How does an antibody grip a loop-rich surface where acidic side chains, arginines and small nonpolar patches lie side by side? Covering a charged group strips away its water, a cost that a well-placed partner has to repay. This is the problem posed by a site on bacterial phosphoribosyl-AMP cyclohydrolase.

Target sequence: MSIAQEVRFGEDGLIPVVITDAETRRLLVLCYMNAEALEKTISEGRVHTYSRSRGRVVLKGVTSGHVQALEEIRVNCDGNSLEIRVVQEVAACHAGYYSCFYRHWNPSDGTWSVDDERVFDPDRVYA

Starting antibody Fv: VH: QVQLVQSGAEVKKPGASVKVSCKAFGYTSTFGRSHWVRQAPGQGLEWVGWIFGDSGRTNYAQKFQGRVTMTRDTSISTAYMELSRLRSDDTAVYYCARRNLGPRPRWIWGQGTMVTVSS VL: DIQMTQSPSSVSASVGDRVTIACRASESIYKLLNWYQQRPGKAPQLLIYAASILASGVPSRFSGSGSGTDFTLTINSLQPEDFATYYCQQTYSRTWTFGGGTKLEIK

Here is the predicted structure of the unmutated complex.
């Protein structure tokens, strides 16, 4: 029985996926998969996502070359979201940060703080 | 500072086994992979395999499948590589390596362990 | 396994020269290529990761380029401390593979 038959896609045919670093457990990015993207991720061992703007499945990181290798897939209790643990060499974030969750809001004073340094200049990669 | 310290040099006879240790200092996480790479005298680098710290999952180069066993002890932050049925062409320096945690990835290498296999 | 072919196997150059080393993968590895420097008797040290990003503390005279299957390490204005062997390595596969190395000798 394929994994796509064991999870619950939403009415839009998508399942939300949280990508985490297999080596550090750090949260990297939230993305979405349809059944095809999930099957390609498994068969090719590289994360594929569904691009709403392009209307198709894409290899995550294809433009930057910063692809993510599949290590583990976990499902939540309701079967309607996934955690995918990956080996990542460079970055999950278009802004050049290792994680898309690179800043936090401070409840004590209502300000934002950037947690990380950029690992690459996005203007030089996505020009 | 982050550092990997390996066990000392070993001299073994053909057919024996060797177990090399790699202790991590200054790391804040036990989850990452420990890689093992060897280098025969005058030769290039050859990957042996890796082990994940949290799960103990391993992946070995095909050449070593069936002869290598990697383990770890998280209580002392130490990874191990055991190579069995040694032969003379296993003579090499064996390195451990780990990715350091931080905003920029860095690879930290141990000092190397010379393993000599001779009759 | 993904095979990494490195050329040349050795090169002699003078201080101040520009040196270029090539590395070719047997299949696309996108940009998941590292370069290492190894001095005699020492462990390898990371120079460049993801084909072109300098590791912390690496002088700007080192640069890397390429994607897919063809990659280049360039050293501008060679210095005496650059005597070493240089290795490329792919990290695309779960199994690492290294190039055969390029020994850089100063005339």
């Amino acid at each position: 029985m394929s994994i796509a038959q064991e999870v619950r896609f939403g009415e839009d045919g998508l399942i939300p996926v949280v990508i985490t670093d297999a080596e550090t457990r750090r949260l990297l990015v939230l993305c979405y998969m349809n059944a095809e993207a999930l099957e390609k991720t498994i068969s090719e061992g590289r994360v594929h996502t569904y691009s709403r703007s392009r209307g198709r499945v894409v290899l995550k990181g294809v433009t930057s070359g910063h692809v993510q290798a599949l290590e583990e897939i976990r499902v939540n209790c309701d079967g309607n979201s996934l955690e995918i643990r990956v080996v990542q060499e460079v970055a999950a974030c278009h802004a050049g940060y290792y994680s898309c969750f690179y800043r936090h809001w401070n409840p004590s004073d209502g300000t934002w703080s950037v947690d990380d340094e950029r690992v690459f200049d996005p203007d030089r990669v996505y020009a | 500072q982050v550092q990997l310290v390996q066990s000392g040099a070993e001299v073994k006879k053909p057919g024996a086994s060797v177990k090399v240790s790699c202790k991590a200092f200054g790391y804040t996480s036990t989850f990452g992979r420990s890689h093992w790479v060897r280098q025969a005298p005058g030769q290039g680098l050859e990957w042996v395999g890796w082990i994940f710290g949290d799960s103990g999952r391993t992946n070995y180069a095909q050449k070593f499948q069936g002869r290598v066993t990697m383990t770890r002890d998280t209580s002392i932050s130490t990874a191990y590589m055991e190579l069995s049925r040694l032969r003379s062409d296993d003579t090499a320096v064996y390195y451990c390596a780990r990715r350091n945690l931080g905003p920029r990835p860095r690879w930290i290498w141990g000092q190397g362990t010379m393993v000599t296999v001779s009759s | 396994d993904i095979q990494m072919t490195q050329s040349p196997s050795s090169v002699s150059a003078s201080v101040g020269d520009r040196v270029t080393i090539a590395c070719r993968a047997s299949e696309s590895i996108y940009k998941l290529l590292n370069w290492y420097q190894q001095r005699p008797g020492k462990a390898p040290q990371l120079l460049i990761y993801a084909a072109s990003i300098l590791a912390s503390g690496v002088p700007s005279r080192f640069s890397g380029s390429g994607s897919g299957t063809d990659f280049t390490l360039t050293i501008n204005s060679l210095q005496p401390e650059d005597f070493a062997t240089y290795y490329c390595q792919q990290t695309y596969s779960r199994t690492w593979t290294f190039g055969g190395g390029t020994k850089l000798e100063i005339k």

Binder residues are marked heavy or light, and numbering is sequential along each chain rather than following an antibody scheme. Every structure and binding effect described here is computed, not measured. Each mutant is made from, and compared with, the best design so far, called the template.

Q: What is the predicted binding consequence of light Y92E?

A: None, or nearly none. Light Tyr92 lies against target Arg46 and Val67, and its backbone hydrogen-bonds to that arginine. Glutamate trades these contacts for a salt bridge to the same arginine, while heavy Arg57 gains one to target Glu71. The gains and losses seem to cancel, and the template stays.

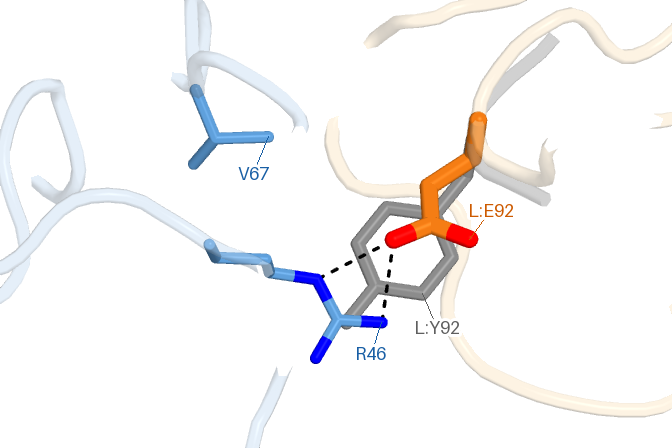
Light Y92E, with the old side chain in gray, the new one in orange, and target Arg46 and Val67 in blue. Each close-up shows one of several predicted models, with close polar atoms joined by dashes; the text counts only contacts that most of the models share.

Q: Would I regret ordering light Y92F with light R94Y?

A: Probably; predicted binding gets far worse. Light Arg94 rests against target Glu71, forms a salt bridge with it and hydrogen-bonds to the backbone of target Leu70. The mutant has no reliable modelled pose. Tyrosine may fit this spot poorly, but the replacements cannot be judged separately.

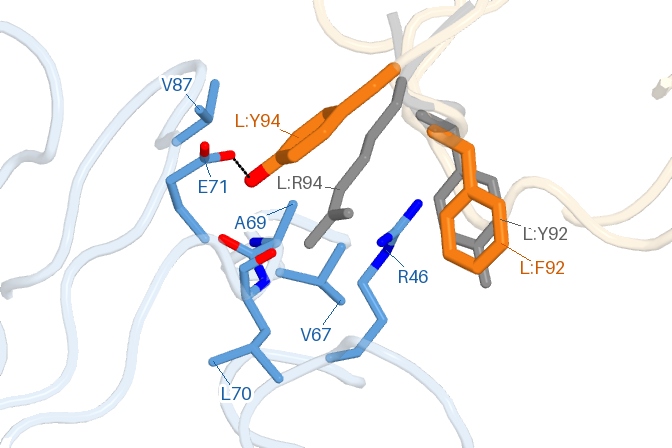
Light R94Y and Y92F, with target residues including Arg46, Val67, Leu70 and Glu71.

Q: Does light R94I alone push the expected affinity up or down?

A: Down, a long way, and the binder's placement becomes uncertain. Short, beta-branched isoleucine probably gives up arginine's polar contacts with target Leu70 and Glu71 without reaching anything in exchange.

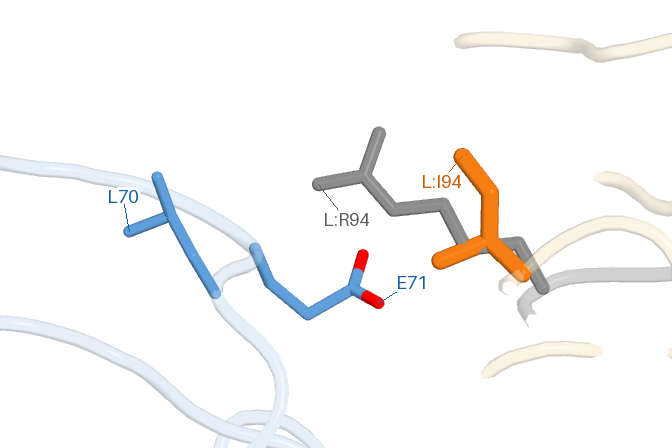
Light R94I beside target Leu70 and Glu71.

Q: In what direction, if any, would heavy F31Q with light Y30I move predicted binding?

A: Downward. Heavy Phe31 leans on target Arg25, and light Tyr30 covers target Leu59, Gly65 and Val67. Losing either broad ring could cost packing, though there is no dependable mutant structure to confirm it.

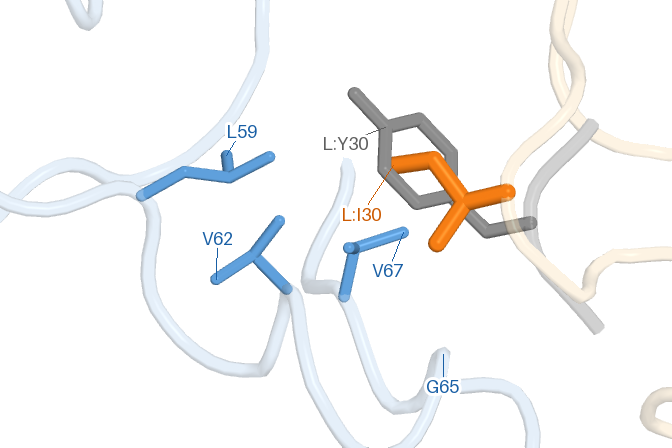
Light Y30I among target Leu59, Val62, Gly65 and Val67.

Q: Briefly, what is the computed effect of heavy P103E with light R94Y?

A: A steep decline. Heavy Pro103 only grazes target Glu117 and Val119, so glutamate there might meet repulsion. The mutant, whose pose is unresolved, also shares light R94Y with an earlier large loss, which casts suspicion on that tyrosine without isolating it.

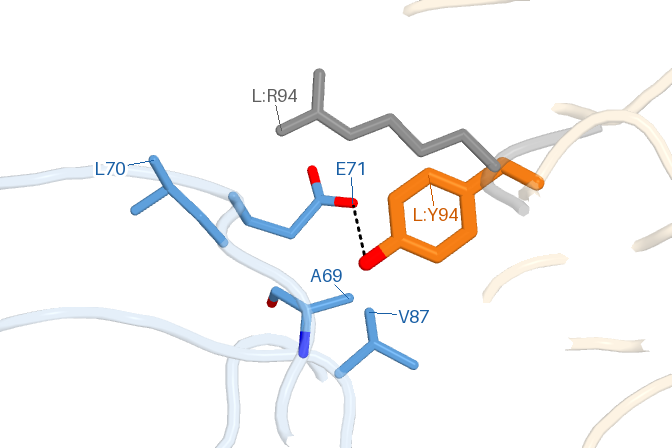
Light R94Y with target Ala69, Leu70, Glu71 and Val87.

Q: Is light K31Y a replacement I would regret?

A: Probably; modelled binding weakens. Light Lys31 sits against target Gly65, where the surface is essentially backbone. A rigid ring may be harder to accommodate there than a flexible chain, but the mutant cannot be placed with confidence.

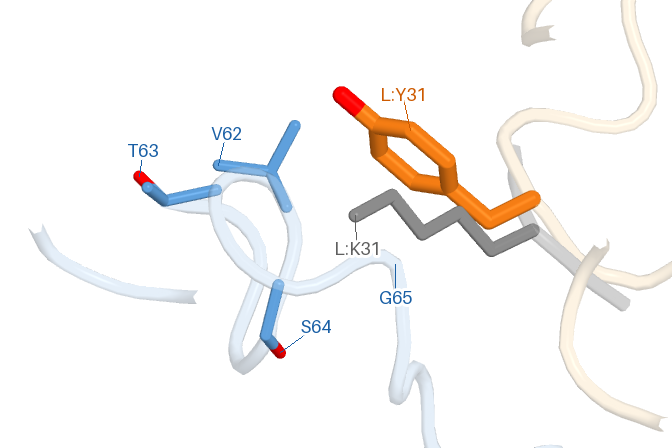
Light K31Y beside target Val62, Thr63, Ser64 and Gly65.

Q: Would you expect heavy D54Y with light Y30L to raise or lower affinity?

A: Lower it greatly, by prediction. The mutant gives up both the charge that pairs heavy Asp54 with target Arg25 and the ring of light Tyr30. No clear binding arrangement emerges, and either loss could be responsible.

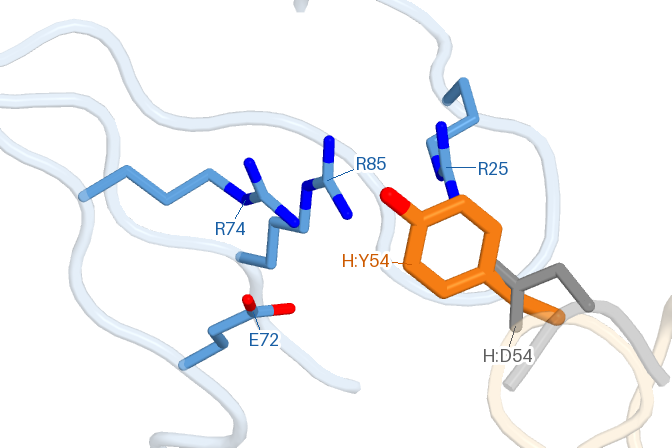
Heavy D54Y, laid onto the template's pose, with target Arg25, Glu72, Arg74 and Arg85.

Q: Which way, if any, does computed binding move with heavy R99W and light K31Q?

A: Sharply downward. Heavy Arg99 hydrogen-bonds to the backbone of target Gln88 and to target Tyr98, against which it also rests. Bulky tryptophan is unlikely to reproduce that geometry. With the pose uncertain, a cost from replacing light Lys31 is also possible.

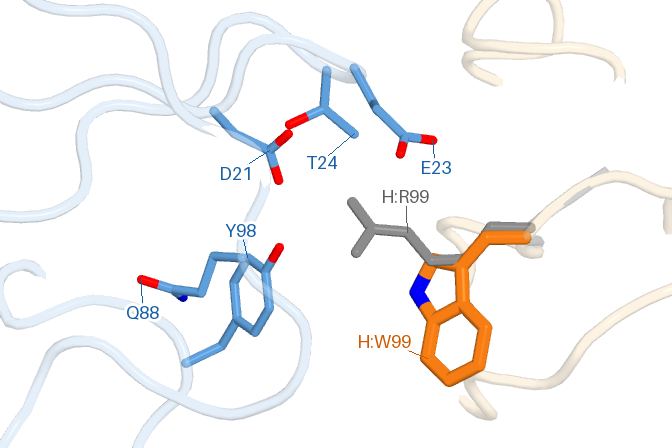
Heavy R99W, laid onto the template's pose, with target residues including Glu23, Gln88 and Tyr98.

Q: What verdict describes the predicted effect of heavy R104W with light Y92Q?

A: Decline. Heavy Arg104 only brushes target Glu117, Arg118 and Val119, and light Tyr92 has already proved replaceable by glutamate. The mutant yields no trustworthy pose, and the old contacts do not explain the loss.

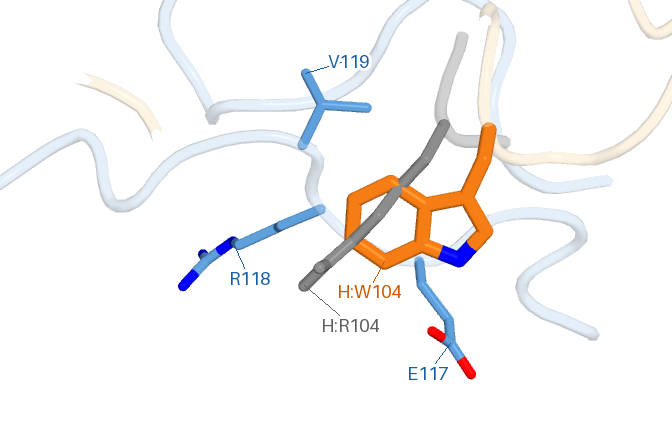
Heavy R104W beside target Glu117, Arg118 and Val119.

Q: Would I be sorry to have ordered heavy D54E?

A: Probably; expected binding is far worse. Glutamate keeps the charge that pairs with target Arg25 but adds a methylene, and the complex is no longer modelled convincingly. Length and geometry therefore appear to matter here, beyond charge alone.

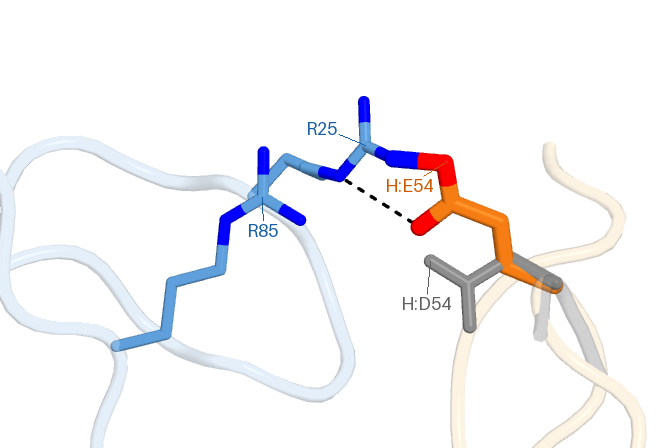
Heavy D54E with target Arg25 and Arg85.

Q: Does heavy G102R push predicted affinity up or down?

A: Up, by a large margin. Heavy Gly102 has no consistent target contact, whereas arginine reaches target Asp116 to form a salt bridge, despite the like charge of target Arg26 nearby. Further bridges appear from heavy Arg33 and Arg99 to target Glu89, and from heavy Arg57 to target Glu71, suggesting that the wider interface settles into a better fit. This mutant becomes the template.

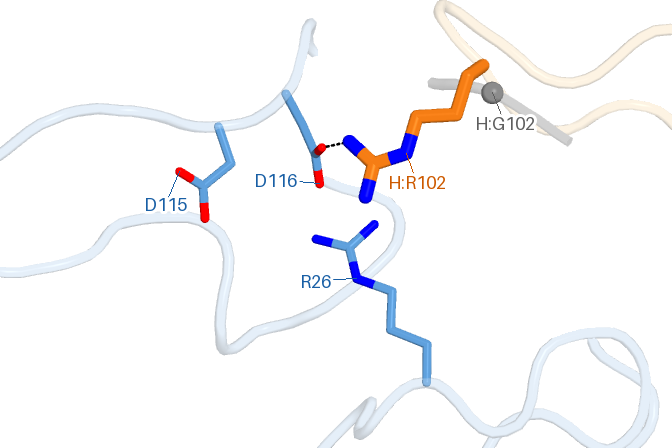
Heavy G102R with target Arg26, Asp115 and Asp116.

Q: In what direction, if any, would heavy R104E with light Y30F move modelled binding?

A: Far downward. In the new template, heavy Arg104 hydrogen-bonds to the backbone of target Arg118. Glutamate's side chain cannot donate such a bond and brings negative charge near an acidic stretch. Light Tyr30 also loses its hydroxyl, and without a credible pose the cause remains open.

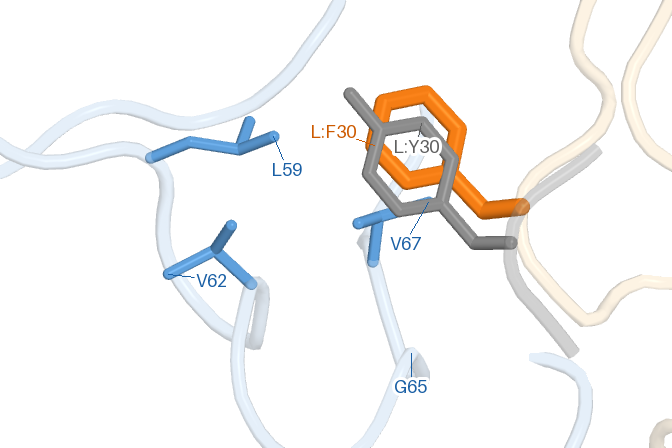
Light Y30F among target Leu59, Val62, Gly65 and Val67.

Q: In short, what is the expected binding consequence of light T91L with light Y92F?

A: Essentially none. Leucine touches target Glu89 as threonine does. Phenylalanine keeps the backbone hydrogen bond to target Arg46 and the packing against it and target Val67, so the tyrosine hydroxyl looks dispensable. Neither replacement is carried forward.

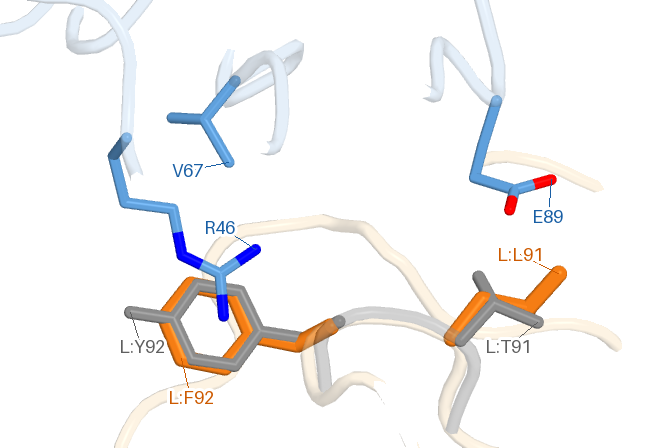
Light Y92F and T91L with target Arg46, Val67 and Glu89.

Q: Is heavy R102D with heavy P103Y an order I would regret?

A: Probably; computed binding falls steeply. Aspartate loses the bridge to target Asp116 and scarcely reaches target Arg26. The new tyrosine lies against target Asp116 and Glu117, but heavy Leu101 loses contact with target Tyr98. Charge reversal is the likeliest cause, given what arginine achieves alone, though the tyrosine may contribute.

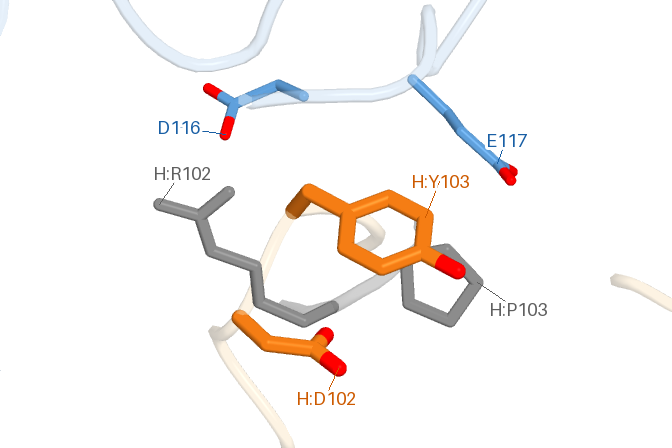
Heavy P103Y and R102D near target Asp116 and Glu117, with the template laid onto the mutant's pose.

Q: Is heavy R99Q predicted to send affinity up or down?

A: Down. Heavy Arg99 now pairs with target Glu89 besides hydrogen-bonding to target Gln88 and Tyr98. Shorter, neutral glutamine merely skims target Glu23, and the backbone bond from heavy Gly32 to that residue disappears. New packing of heavy Leu101 against target Thr24 and heavy Pro105 against target Tyr98 apparently cannot compensate.

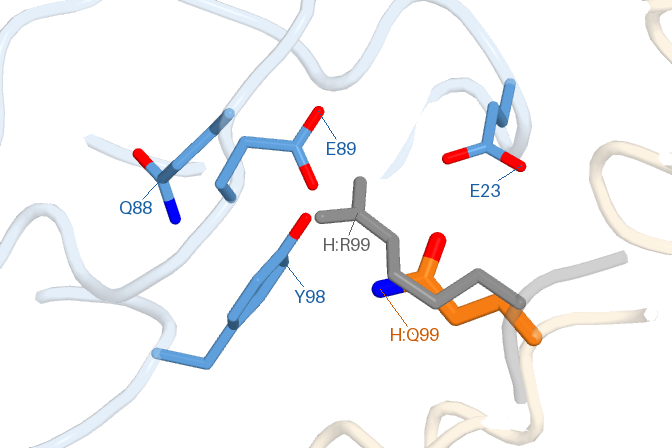
Heavy R99Q with target Glu23, Gln88, Glu89 and Tyr98.

Q: Which way, if any, would heavy L101F with light R94M move predicted binding?

A: Upward. Heavy Leu101 touches target Tyr98, while phenylalanine spreads across target Glu23 and Thr24 as well, and heavy Pro105 also comes to rest on that tyrosine. Light Met94 exchanges the salt bridge with target Glu71 for packing against target Val87, perhaps because its flexible, unbranched chain fits where isoleucine and tyrosine do not. Neither replacement can be credited alone, and both are kept.

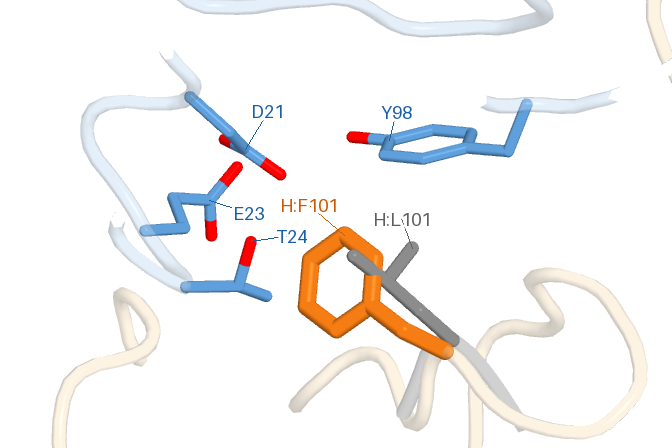
Heavy L101F with target Asp21, Glu23, Thr24 and Tyr98.

The best design overall carries heavy G102R, heavy L101F and light R94M. Its interface is modelled with confidence, and it is predicted to bind far better than the start.

Final design: VH: QVQLVQSGAEVKKPGASVKVSCKAFGYTSTFGRSHWVRQAPGQGLEWVGWIFGDSGRTNYAQKFQGRVTMTRDTSISTAYMELSRLRSDDTAVYYCARRNFRPRPRWIWGQGTMVTVSS VL: DIQMTQSPSSVSASVGDRVTIACRASESIYKLLNWYQQRPGKAPQLLIYAASILASGVPSRFSGSGSGTDFTLTINSLQPEDFATYYCQQTYSMTWTFGGGTKLEIK

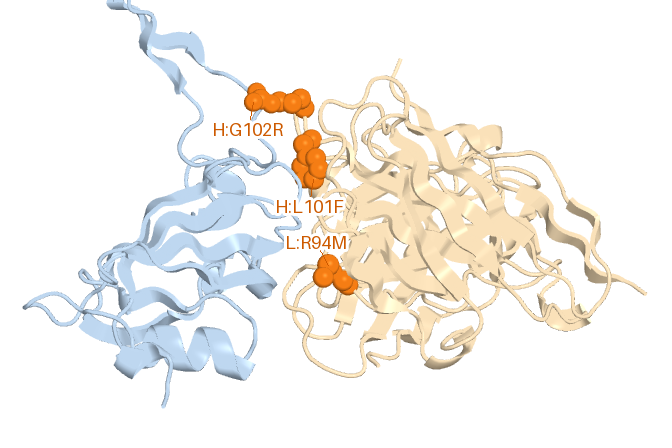
The final complex, with the target in pale blue, the binder in pale orange and the side chains that differ from the start as orange spheres.

The predictions favor long, positive side chains facing the target's acids: heavy Arg33 and Arg99 at target Glu23 and Glu89, heavy Arg57 at target Glu71, and heavy Arg102 at target Asp116. Opposite target Arg25, they favor the short acid heavy Asp54. Aromatic rings supply packing, with light Tyr30 over target Leu59, Gly65 and Val67 and heavy Phe101 against target Thr24 and Tyr98, although neither position is tested alone. Light position 94 appears to suit a long, flexible chain, either arginine or methionine, while light positions 91 and 92 allow some variation.

The predictions argue against lengthening heavy Asp54, trading heavy Arg99 for glutamine, or placing tyrosine at light 31 or isoleucine at light 94. Less certainly, because the evidence comes from paired replacements, they discourage acids at heavy positions 102 to 104, tyrosine at light 94 and any trimming of light Tyr30.